# Tuning an antibody against a PadR family regulator

The starting design is an antibody Fv whose heavy and light chains sit across helices, strands and loops of its target, a PadR family transcriptional regulator. All structures here are computed rather than measured, so every effect on binding is a prediction.

Target: MQDKILRRLFLGFIQIHILHHAKEEPFYGSWMMQELEHHGYEISAGTLYPILHNMEKNGLLTVENQVEDGKMKKYYSITKEGCLVLNEAKIKIRQLIDELL

Starting design: VH: QVQLQQSGPRLVRPSQTLSLTCAISGDSISNIFDTWSWIRQSPSRGLEWLGRTRYEAGWLNDYAVSVKSRITVNPDTSRNQFTLQLNSVTPEDTALYYCARKEVVADYGNEPREEYWGQGTLVTVSS VL: QSALTQPASVSGSPGQSITISCTGTSSDVINRGLVNWYQQHPDKAPKVLLYEISKRASGVSSRFSGSKSGNTASLTISGLQAEDQADYHCSSFASNNVWVFGGGTKLTVL

Modelled complex:
């Protein structure tokens, strides 16, 4: 029960991380895996790629395929709606920090 | 039409603070879809990206490692401008300084992203 | 010394194609795959030509194209014209979330 609730919270935090980095510059999925690991998240490809796909379907990210060295890479970029969602999420995070810390 | 207009002193003495201003017209500095950067150019080092500011539920900054200890980029929403402050300058900071606006996302889906650069300000650091 | 290496100069004749290289000194400099190219005429600010390796900025001719293989990005100018004579700069978004510039390449149209 408690472990499931924490995982839901962390998946939400991961989506905010994804939007933040997509706003900085576009990225490909394996880069995001490494970036999240550097921030202390342990996330599998089987979890991350469905999240990216869902965020693209919901209009928060857009994807472009590029071929580099004979391999296809999907580059994820933030959309205008993604920027608006990220901004609102950070406002709520600031409010939560002010109340709890 | 977005335009960037630079101003500031053209001569600064060593150990002082270099301060430049970039005024923005045709856009708001606090719009969440753009970043606002300072870049400089010298014959010996070419183009150098110095840092940026951007609005994302508050102001965020990123700075080049080479100047991180001496640089501050400050937004001014009331005047719709942003400033560069570079502390403890030396003659190696002599350069042509540019401000720039970079679109993070195009206005309409697949439209090309745009960059707008100021006219440049040649700043000389010497005694 | 720049973390992105460009040739100091290249030259070509009108109508030819030329390629300018931009090589990261380590993978951390160019491993994000985010490379911009700028054209700069004398006494002018740089103008973005390409971003994200191969995407053309607004109003940029299709004669300008970009690619990347390994740690080397390339700008290709086909159908070279006299007005293409300028300095060309690459830049990359590095793994430490900062932009870096190459040393620049002077293109001479013969």
């Amino acid at each position: 029960m408690q472990d499931k609730i924490l995982r839901r919270l962390f998946l939400g935090f991961i989506q905010i991380h994804i939007l933040h980095h997509a706003k900085e510059e576009p990225f490909y999925g394996s880069w995001m895996m490494q970036e999240l690991e550097h921030h202390g998240y342990e996330i599998s490809a089987g979890t991350l790629y469905p999240i990216l796909h869902n965020m693209e379907k919901n209009g928060l990210l857009t994807v472009e395929n590029q071929v580099e060295d004979g391999k296809m890479k999907k580059y994820y970029s933030i959309t205008k709606e993604g920027c608006l969602v990220l901004n609102e999420a950070k406002i709520k995070i600031r409010q939560l920090i002010d109340e709890l810390l | 039409q977005v335009q960037l207009q630079q101003s500031g002193p053209r001569l600064v003495r060593p150990s002082q603070t270099l301060s430049l201003t970039c005024a923005i017209s045709g856009d708001s500095i606090s719009n969440i879809f753009d970043t606002w950067s300072w870049i400089r150019q010298s014959p010996s080092r070419g183009l150098e990206w110095l840092g940026r500011t951007r609005y994302e539920a508050g102001w965020l900054n990123d700075y080049a490692v080479s100047v991180k200890s001496r640089i501050t980029v400050n937004p001014d929403t009331s005047r719709n401008q942003f400033t560069l402050q570079l502390n403890s300058v030396t003659p190696e900071d002599t350069a042509l300084y540019y401000c720039a606006r970079k679109e993070v996302v195009a206005d309409y889906g697949n439209e090309p992203r745009e960059e707008y650069w100021g006219q440049g300000t040649l700043v000389t650091v010497s005694s | 010394q720049s973390a992105l290496t460009q040739p100091a100069s290249v030259s070509g004749s009108p109508g030819q194609s030329i390629t300018i290289s931009c090589t990261g000194t380590s993978s951390d400099v160019i491993n994000r795959g985010l490379v911009n190219w700028y054209q700069q005429h004398p006494d002018k600010a740089p103008k973005v030509l390409l971003y994200e390796i191969s995407k053309r900025a607004s109003g940029v001719s299709s004669r300008f194209s970009g690619s990347k293989s390994g740690n080397t990005a390339s700008l290709t100018i086909s159908g070279l014209q006299a007005e293409d004579q300028a300095d060309y700069h690459c830049s990359s978004f590095a793994s430490n979330n900062v932009w870096v510039f190459g040393g620049g390449t002077k293109l001479t149209v013969l």

Numbering runs sequentially along each chain, without an antibody scheme. Heavy Ile32 and Phe33 rest on the target helix carrying Cys83 and Leu84, and heavy Glu56 pairs with target Lys90 farther along it. Heavy Lys102 forms a salt bridge to the target loop residue Glu25, which light Leu34, Phe93 and Trp99 surround. Each round is compared with the best design so far, called the template.

## 1. Heavy R54Y and E56Q

What happens when heavy R54Y and E56Q remove two charges from CDR-H2? Predicted affinity is far lower. In the template, heavy Arg54 pairs with target Glu24, while heavy Glu56 pairs with target Lys90 and hydrogen-bonds to His20. Neutral replacements cannot form salt bridges, but the variant has no reliable pose to show which loss matters.

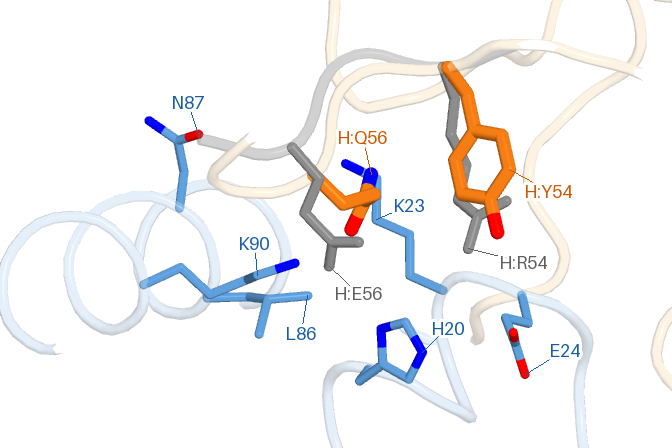
Heavy E56Q and R54Y overlaid on the template pose near target His20, Glu24 and Lys90, with old side chains gray, new ones orange and target residues blue. In every panel, a dashed line is a polar contact in that particular model; the text counts only contacts that most of the models share.

## 2. Heavy E56Q and light F93E

How does heavy E56Q fare alongside light F93E? Computed binding drops sharply, and the placement is uncertain. Besides neutralizing heavy Glu56, this swaps a CDR-L3 ring lying against target Glu25 for a carboxylate, which may repel it.

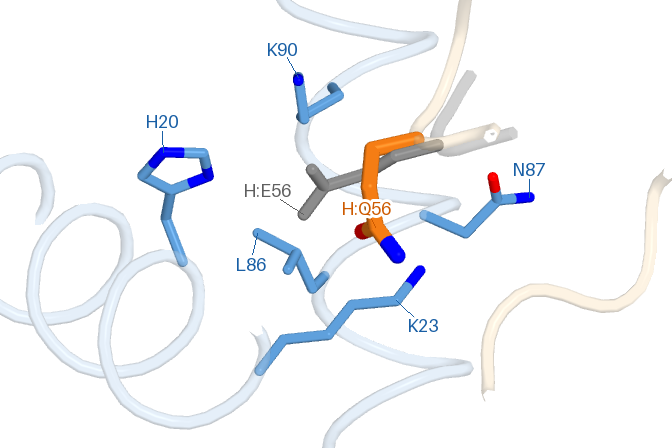
Heavy E56Q overlaid on the template pose near target His20, Lys23 and Lys90.

## 3. Heavy K102R and light F93E

What if light F93E comes with heavy K102R in CDR-H3? The pair scores far below the template, with no dependable pose. Arginine keeps the charge that heavy Lys102 offers target Glu25, but changes its shape. Either that geometry or the new acid nearby could be responsible.

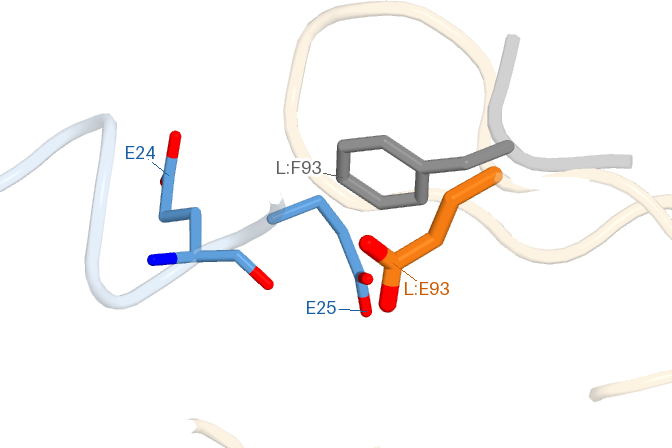
Light F93E overlaid on the template pose beside target Glu24 and Glu25.

## 4. Heavy F33A and light F93Y

What comes of removing a ring with heavy F33A and adding a hydroxyl with light F93Y? This variant is expected to be a much weaker binder. Heavy Phe33, in CDR-H1, covers target Lys80, Cys83 and Leu84, a patch alanine is probably too small to span. The complex cannot be modeled confidently, so the hydroxyl's effect near target Glu25 stays unknown.

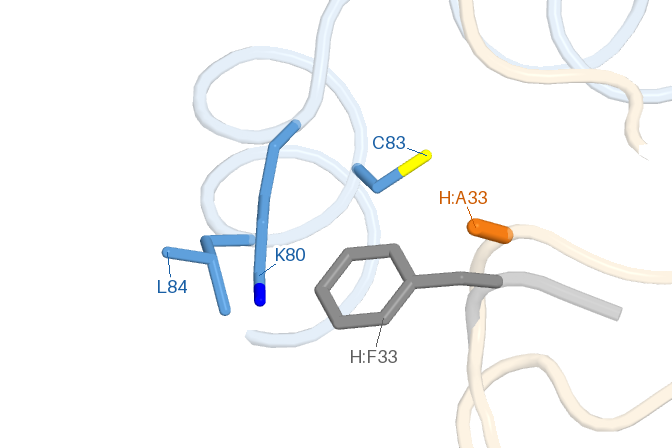
Heavy F33A beside target Lys80, Cys83 and Leu84.

## 5. Heavy A57H and light R32H

Do two histidines, heavy A57H and light R32H, suit the site? Predicted affinity falls steeply, and no clear pose emerges. Heavy Ala57 nestles against target Lys90 and Ile91, its backbone hydrogen-bonding to Asn87 and Arg94, so a ring may crowd that helix. Replacing light Arg32 could also disturb its contact with target Trp31.

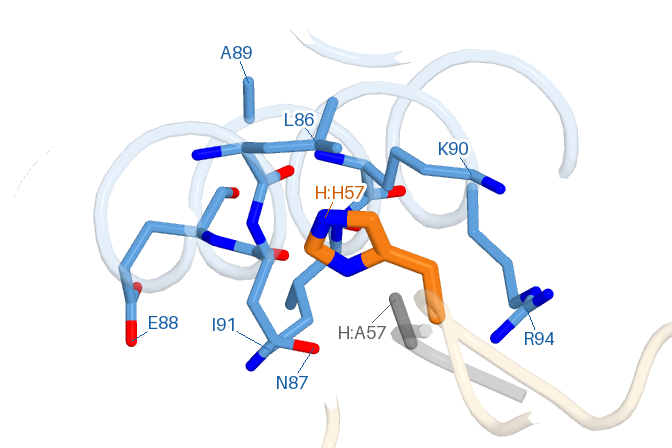
Heavy A57H overlaid on the template pose near target Asn87, Lys90, Ile91 and Arg94.

## 6. Light L34W and W99Y

How do light L34W in CDR-L1 and W99Y in CDR-L3 affect the design? Computed binding goes up, and both substitutions enter the template. Light Trp34 keeps leucine's contacts with target Glu25 and Pro26, reaches Tyr75 and hydrogen-bonds to the Pro26 backbone. Light Tyr99 still lies against target Glu25 and adds a hydrogen bond to it.

Rings that also donate hydrogen bonds plausibly suit this loop, though neither substitution is tested alone. Neighbors shift too: light Arg32 takes over the salt bridge to target Glu24 from heavy Arg54.

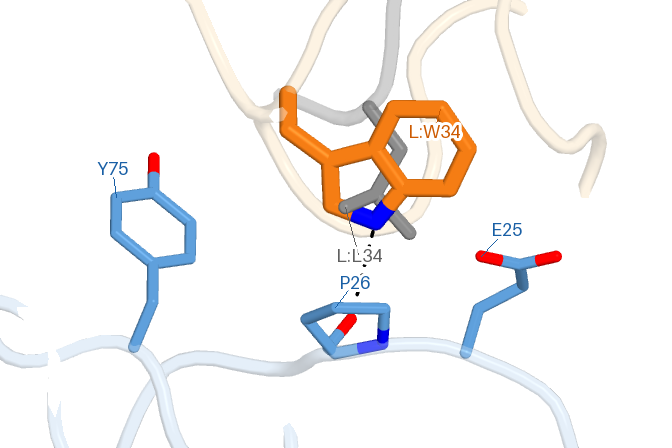
Light L34W beside target Glu25, Pro26 and Tyr75.

## 7. Heavy F33I, Y108W and R113F

Where do heavy F33I, Y108W and R113F leave the design? It scores far below the template and cannot be placed reliably. Heavy Phe33 loses the ring that meets target Lys80 and Cys83. In CDR-H3, Tyr108 gives up a hydroxyl suited to bonding with the target backbone around Gly59, and Arg113 loses the charge that pairs with target Glu25. Any of these could contribute.

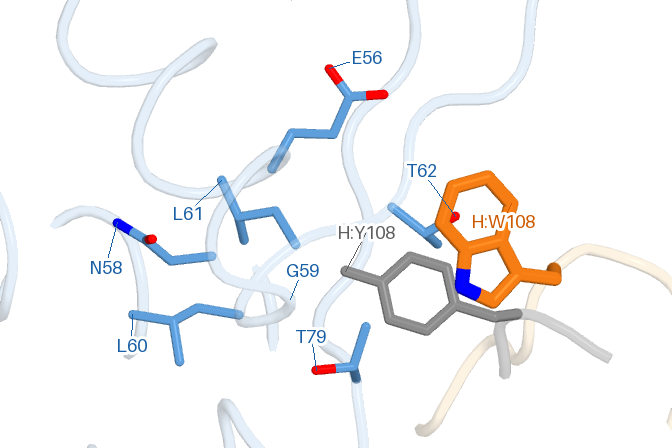
Heavy Y108W near target Glu56, Gly59, Leu61 and Thr79.

## 8. Heavy I32Y and R113W, light F93K

What about heavy I32Y and R113W with light F93K? A much weaker binder is expected. Tyrosine may be too bulky where heavy Ile32 fits against target Cys83, Leu84 and Asn87. Target Glu25 also loses an arginine partner and a neighboring phenylalanine, and without a trustworthy pose it is unclear whether the new lysine reaches it.

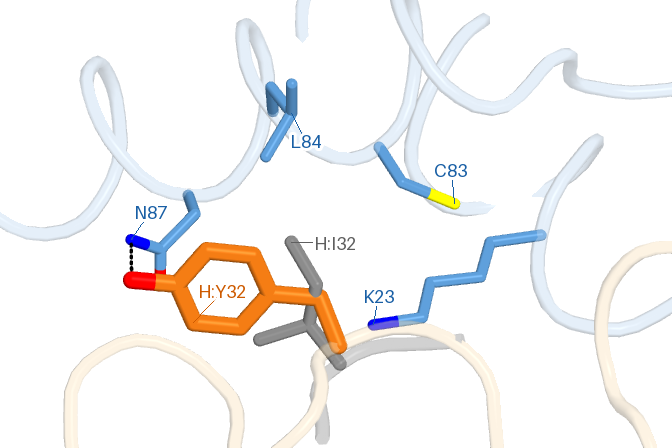
Heavy I32Y near target Lys23, Cys83, Leu84 and Asn87.

## 9. Heavy R54Y and Y55L

Which way does heavy R54Y go when paired with heavy Y55L? Predicted affinity is higher, making this the template. Heavy Arg54 by now only grazes target Glu24, so its charge is probably dispensable, and tyrosine makes similarly faint contact. Heavy Leu55 forms a backbone hydrogen bond to target Lys23, which the outgoing Tyr55 only brushes, and heavy Phe33 regains target Leu84. These small shifts do not clearly explain the gain.

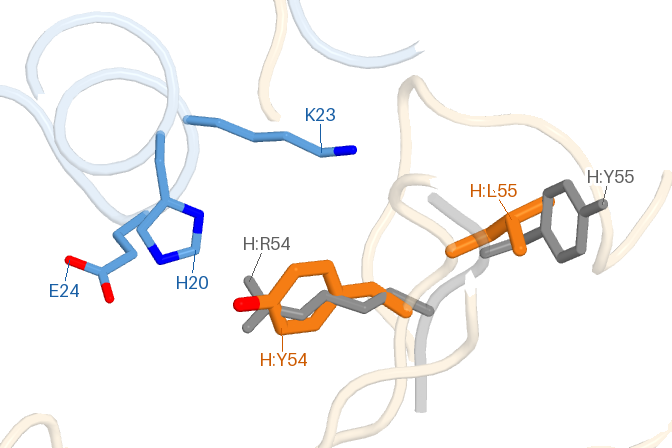
Heavy R54Y and Y55L near target His20, Lys23 and Glu24.

## 10. Heavy L55Y and light W34L

What follows when heavy L55Y and light W34L restore two starting residues? Computed binding goes down. Heavy Tyr55 keeps the backbone bond to target Lys23. Light Leu34 touches target Pro26 and Tyr75 but lacks tryptophan's hydrogen bond, and neither it nor light Tyr99 now packs against target Glu25. Looser packing there may matter, although the substitutions' effects cannot be separated.

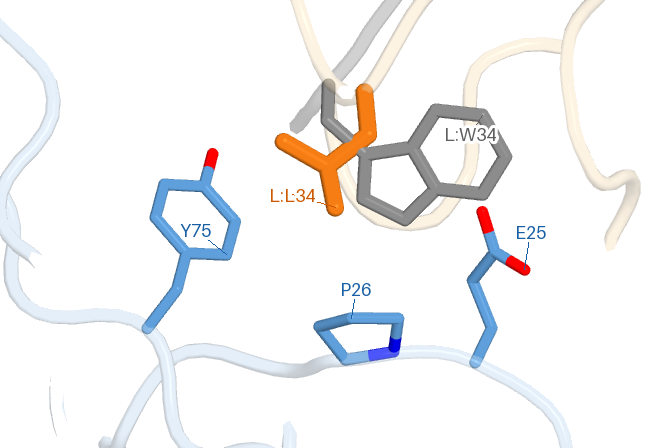
Light W34L beside target Glu25, Pro26 and Tyr75.

## 11. Heavy I32A and A57K

How does the site respond to shrinking one side chain with heavy I32A and lengthening another with heavy A57K? The variant scores far below the template, its pose unresolved. Alanine likely gives up isoleucine's packing on target Cys83 and Leu84, while lysine brings bulk and like charge beside target Lys90.

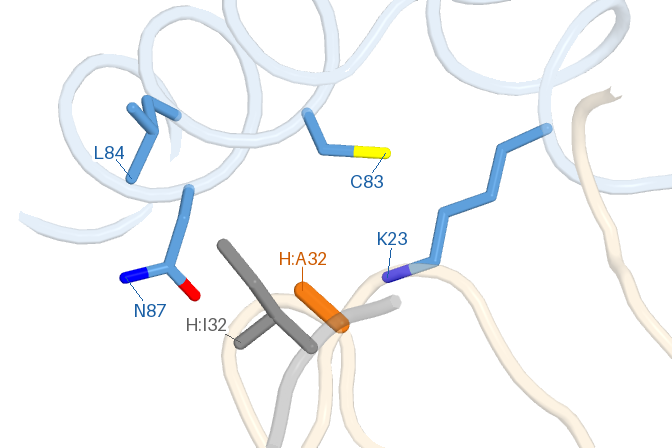
Heavy I32A overlaid on the template pose near target Cys83, Leu84 and Asn87.

## 12. Heavy E56S and light G33M

What do heavy E56S and light G33M do together? Predicted affinity is much lower, with no convincing placement. In the template, heavy Glu56 forms salt bridges to target Lys23 and Lys90, and serine has neither its charge nor its reach. Light Gly33 hydrogen-bonds through its backbone to target Tyr75, an arrangement methionine might disrupt.

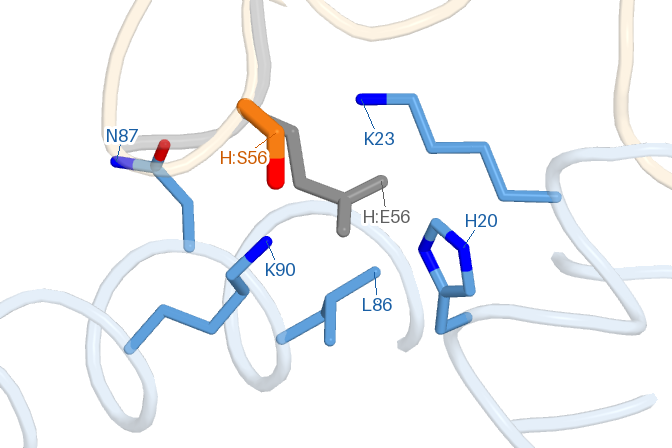
Heavy E56S overlaid on the template pose near target His20, Lys23 and Lys90.

## 13. Heavy T35F and E103I, light W34L

How does light W34L perform with heavy T35F and E103I? The combination is expected to be a stronger binder, and all three carry into the template. Heavy Thr35 in CDR-H1 has no lasting target contact, whereas phenylalanine reaches target Lys23 and Glu24, whose carbon stems can support a ring. Light Leu34 trades tryptophan's hydrogen bond for packing across target Glu25, Pro26 and Tyr75.

The new ring is a plausible contributor, but it is not isolated. Heavy position 103 makes no steady target contact before or after, so any effect there is presumably indirect.

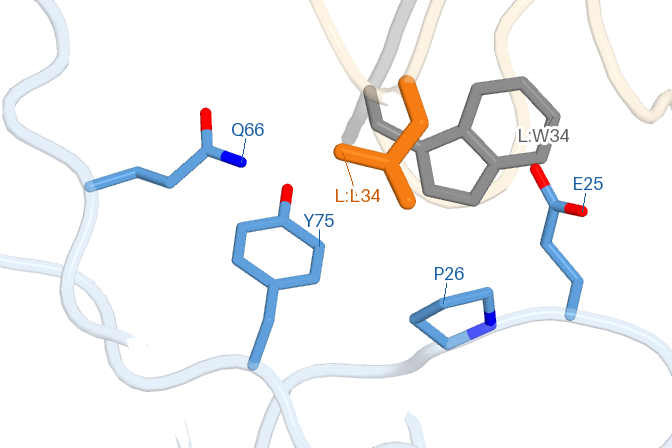
Light W34L among target Glu25, Pro26, Gln66 and Tyr75.

## 14. Heavy A106Q and light F93H

What is the effect of heavy A106Q with light F93H? Computed binding is essentially unchanged, so the template stays. Heavy Gln106 retains alanine's backbone bond to target Ile78 and adds contact with Thr62. Light His93 keeps target Glu25 but lets go of Glu24, which light Asn97 and Tyr99 pick up. The gains and losses may cancel.

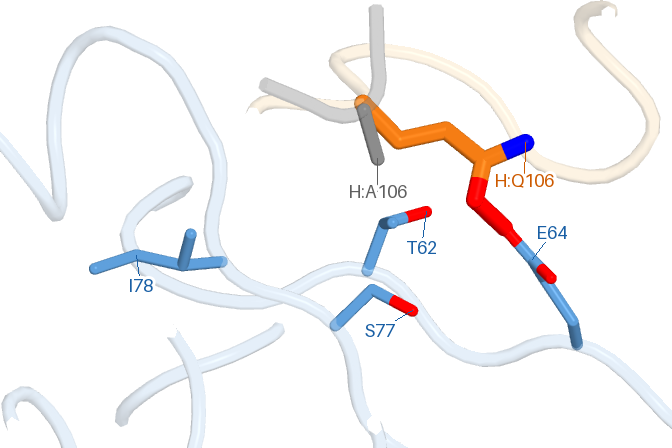
Heavy A106Q near target Thr62, Glu64, Ser77 and Ile78.

## 15. Heavy F33L, F35V and L60I

How do the branched side chains of heavy F33L, F35V and L60I compare? They score far below the template. Heavy Leu33 holds target Lys80 and Cys83 but loses Leu84, and heavy Val35 no longer reaches target Lys23 or Glu24. Heavy position 60 only skims target Lys90 either way, so the missing rings are the likelier cause.

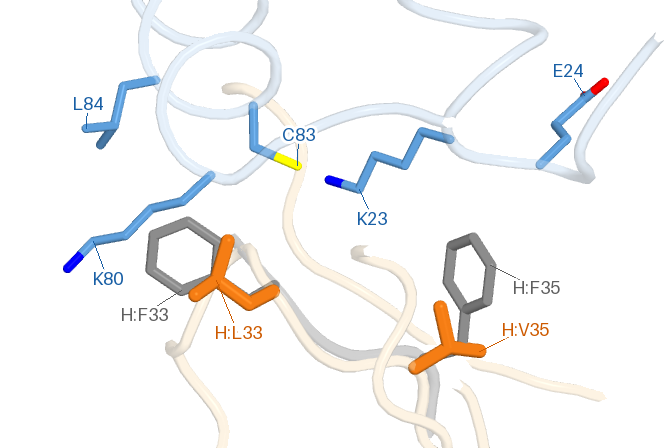
Heavy F33L and F35V near target Lys23, Glu24, Lys80, Cys83 and Leu84.

## What the target favors

The best design overall comes from round 13 and has far higher predicted affinity than the start. It carries heavy T35F, R54Y, Y55L and E103I with light W99Y, while light position 34 is leucine again.

Final design: VH: QVQLQQSGPRLVRPSQTLSLTCAISGDSISNIFDFWSWIRQSPSRGLEWLGRTYLEAGWLNDYAVSVKSRITVNPDTSRNQFTLQLNSVTPEDTALYYCARKIVVADYGNEPREEYWGQGTLVTVSS VL: QSALTQPASVSGSPGQSITISCTGTSSDVINRGLVNWYQQHPDKAPKVLLYEISKRASGVSSRFSGSKSGNTASLTISGLQAEDQADYHCSSFASNNVYVFGGGTKLTVL

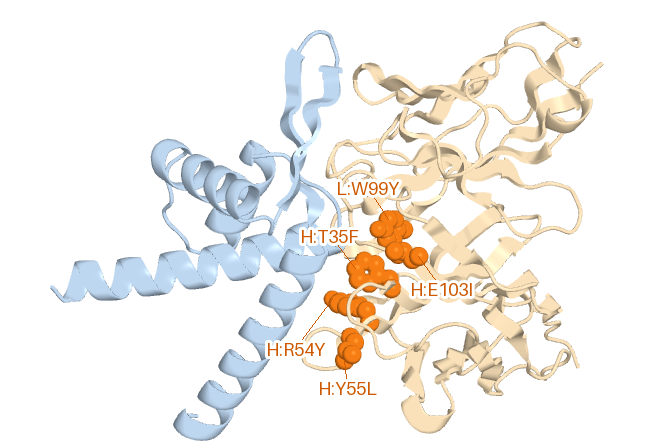
The whole final complex, with the target pale blue, the binder pale orange and side chains that differ from the start as orange spheres.

Along the target helix from Lys80 to Arg94, the predictions favor hydrophobic packing from heavy Ile32 and Phe33, a small residue at heavy 57, and an acid at heavy 56 between target Lys23 and Lys90. They also favor a ring at heavy 35 that reaches target Lys23 and Glu24.

Around target Glu24 and Glu25, the preferred models supply positive charge from light Arg32 and heavy Lys102, a ring at light 93, and leucine or tryptophan at light 34.

The predictions argue against neutralizing heavy Glu56, enlarging heavy Ala57, resizing heavy Ile32, shrinking the rings at heavy 33 and 35, making heavy Arg113 aromatic, or placing glutamate or lysine at light 93. Because every round combines substitutions, each single-position preference remains an inference.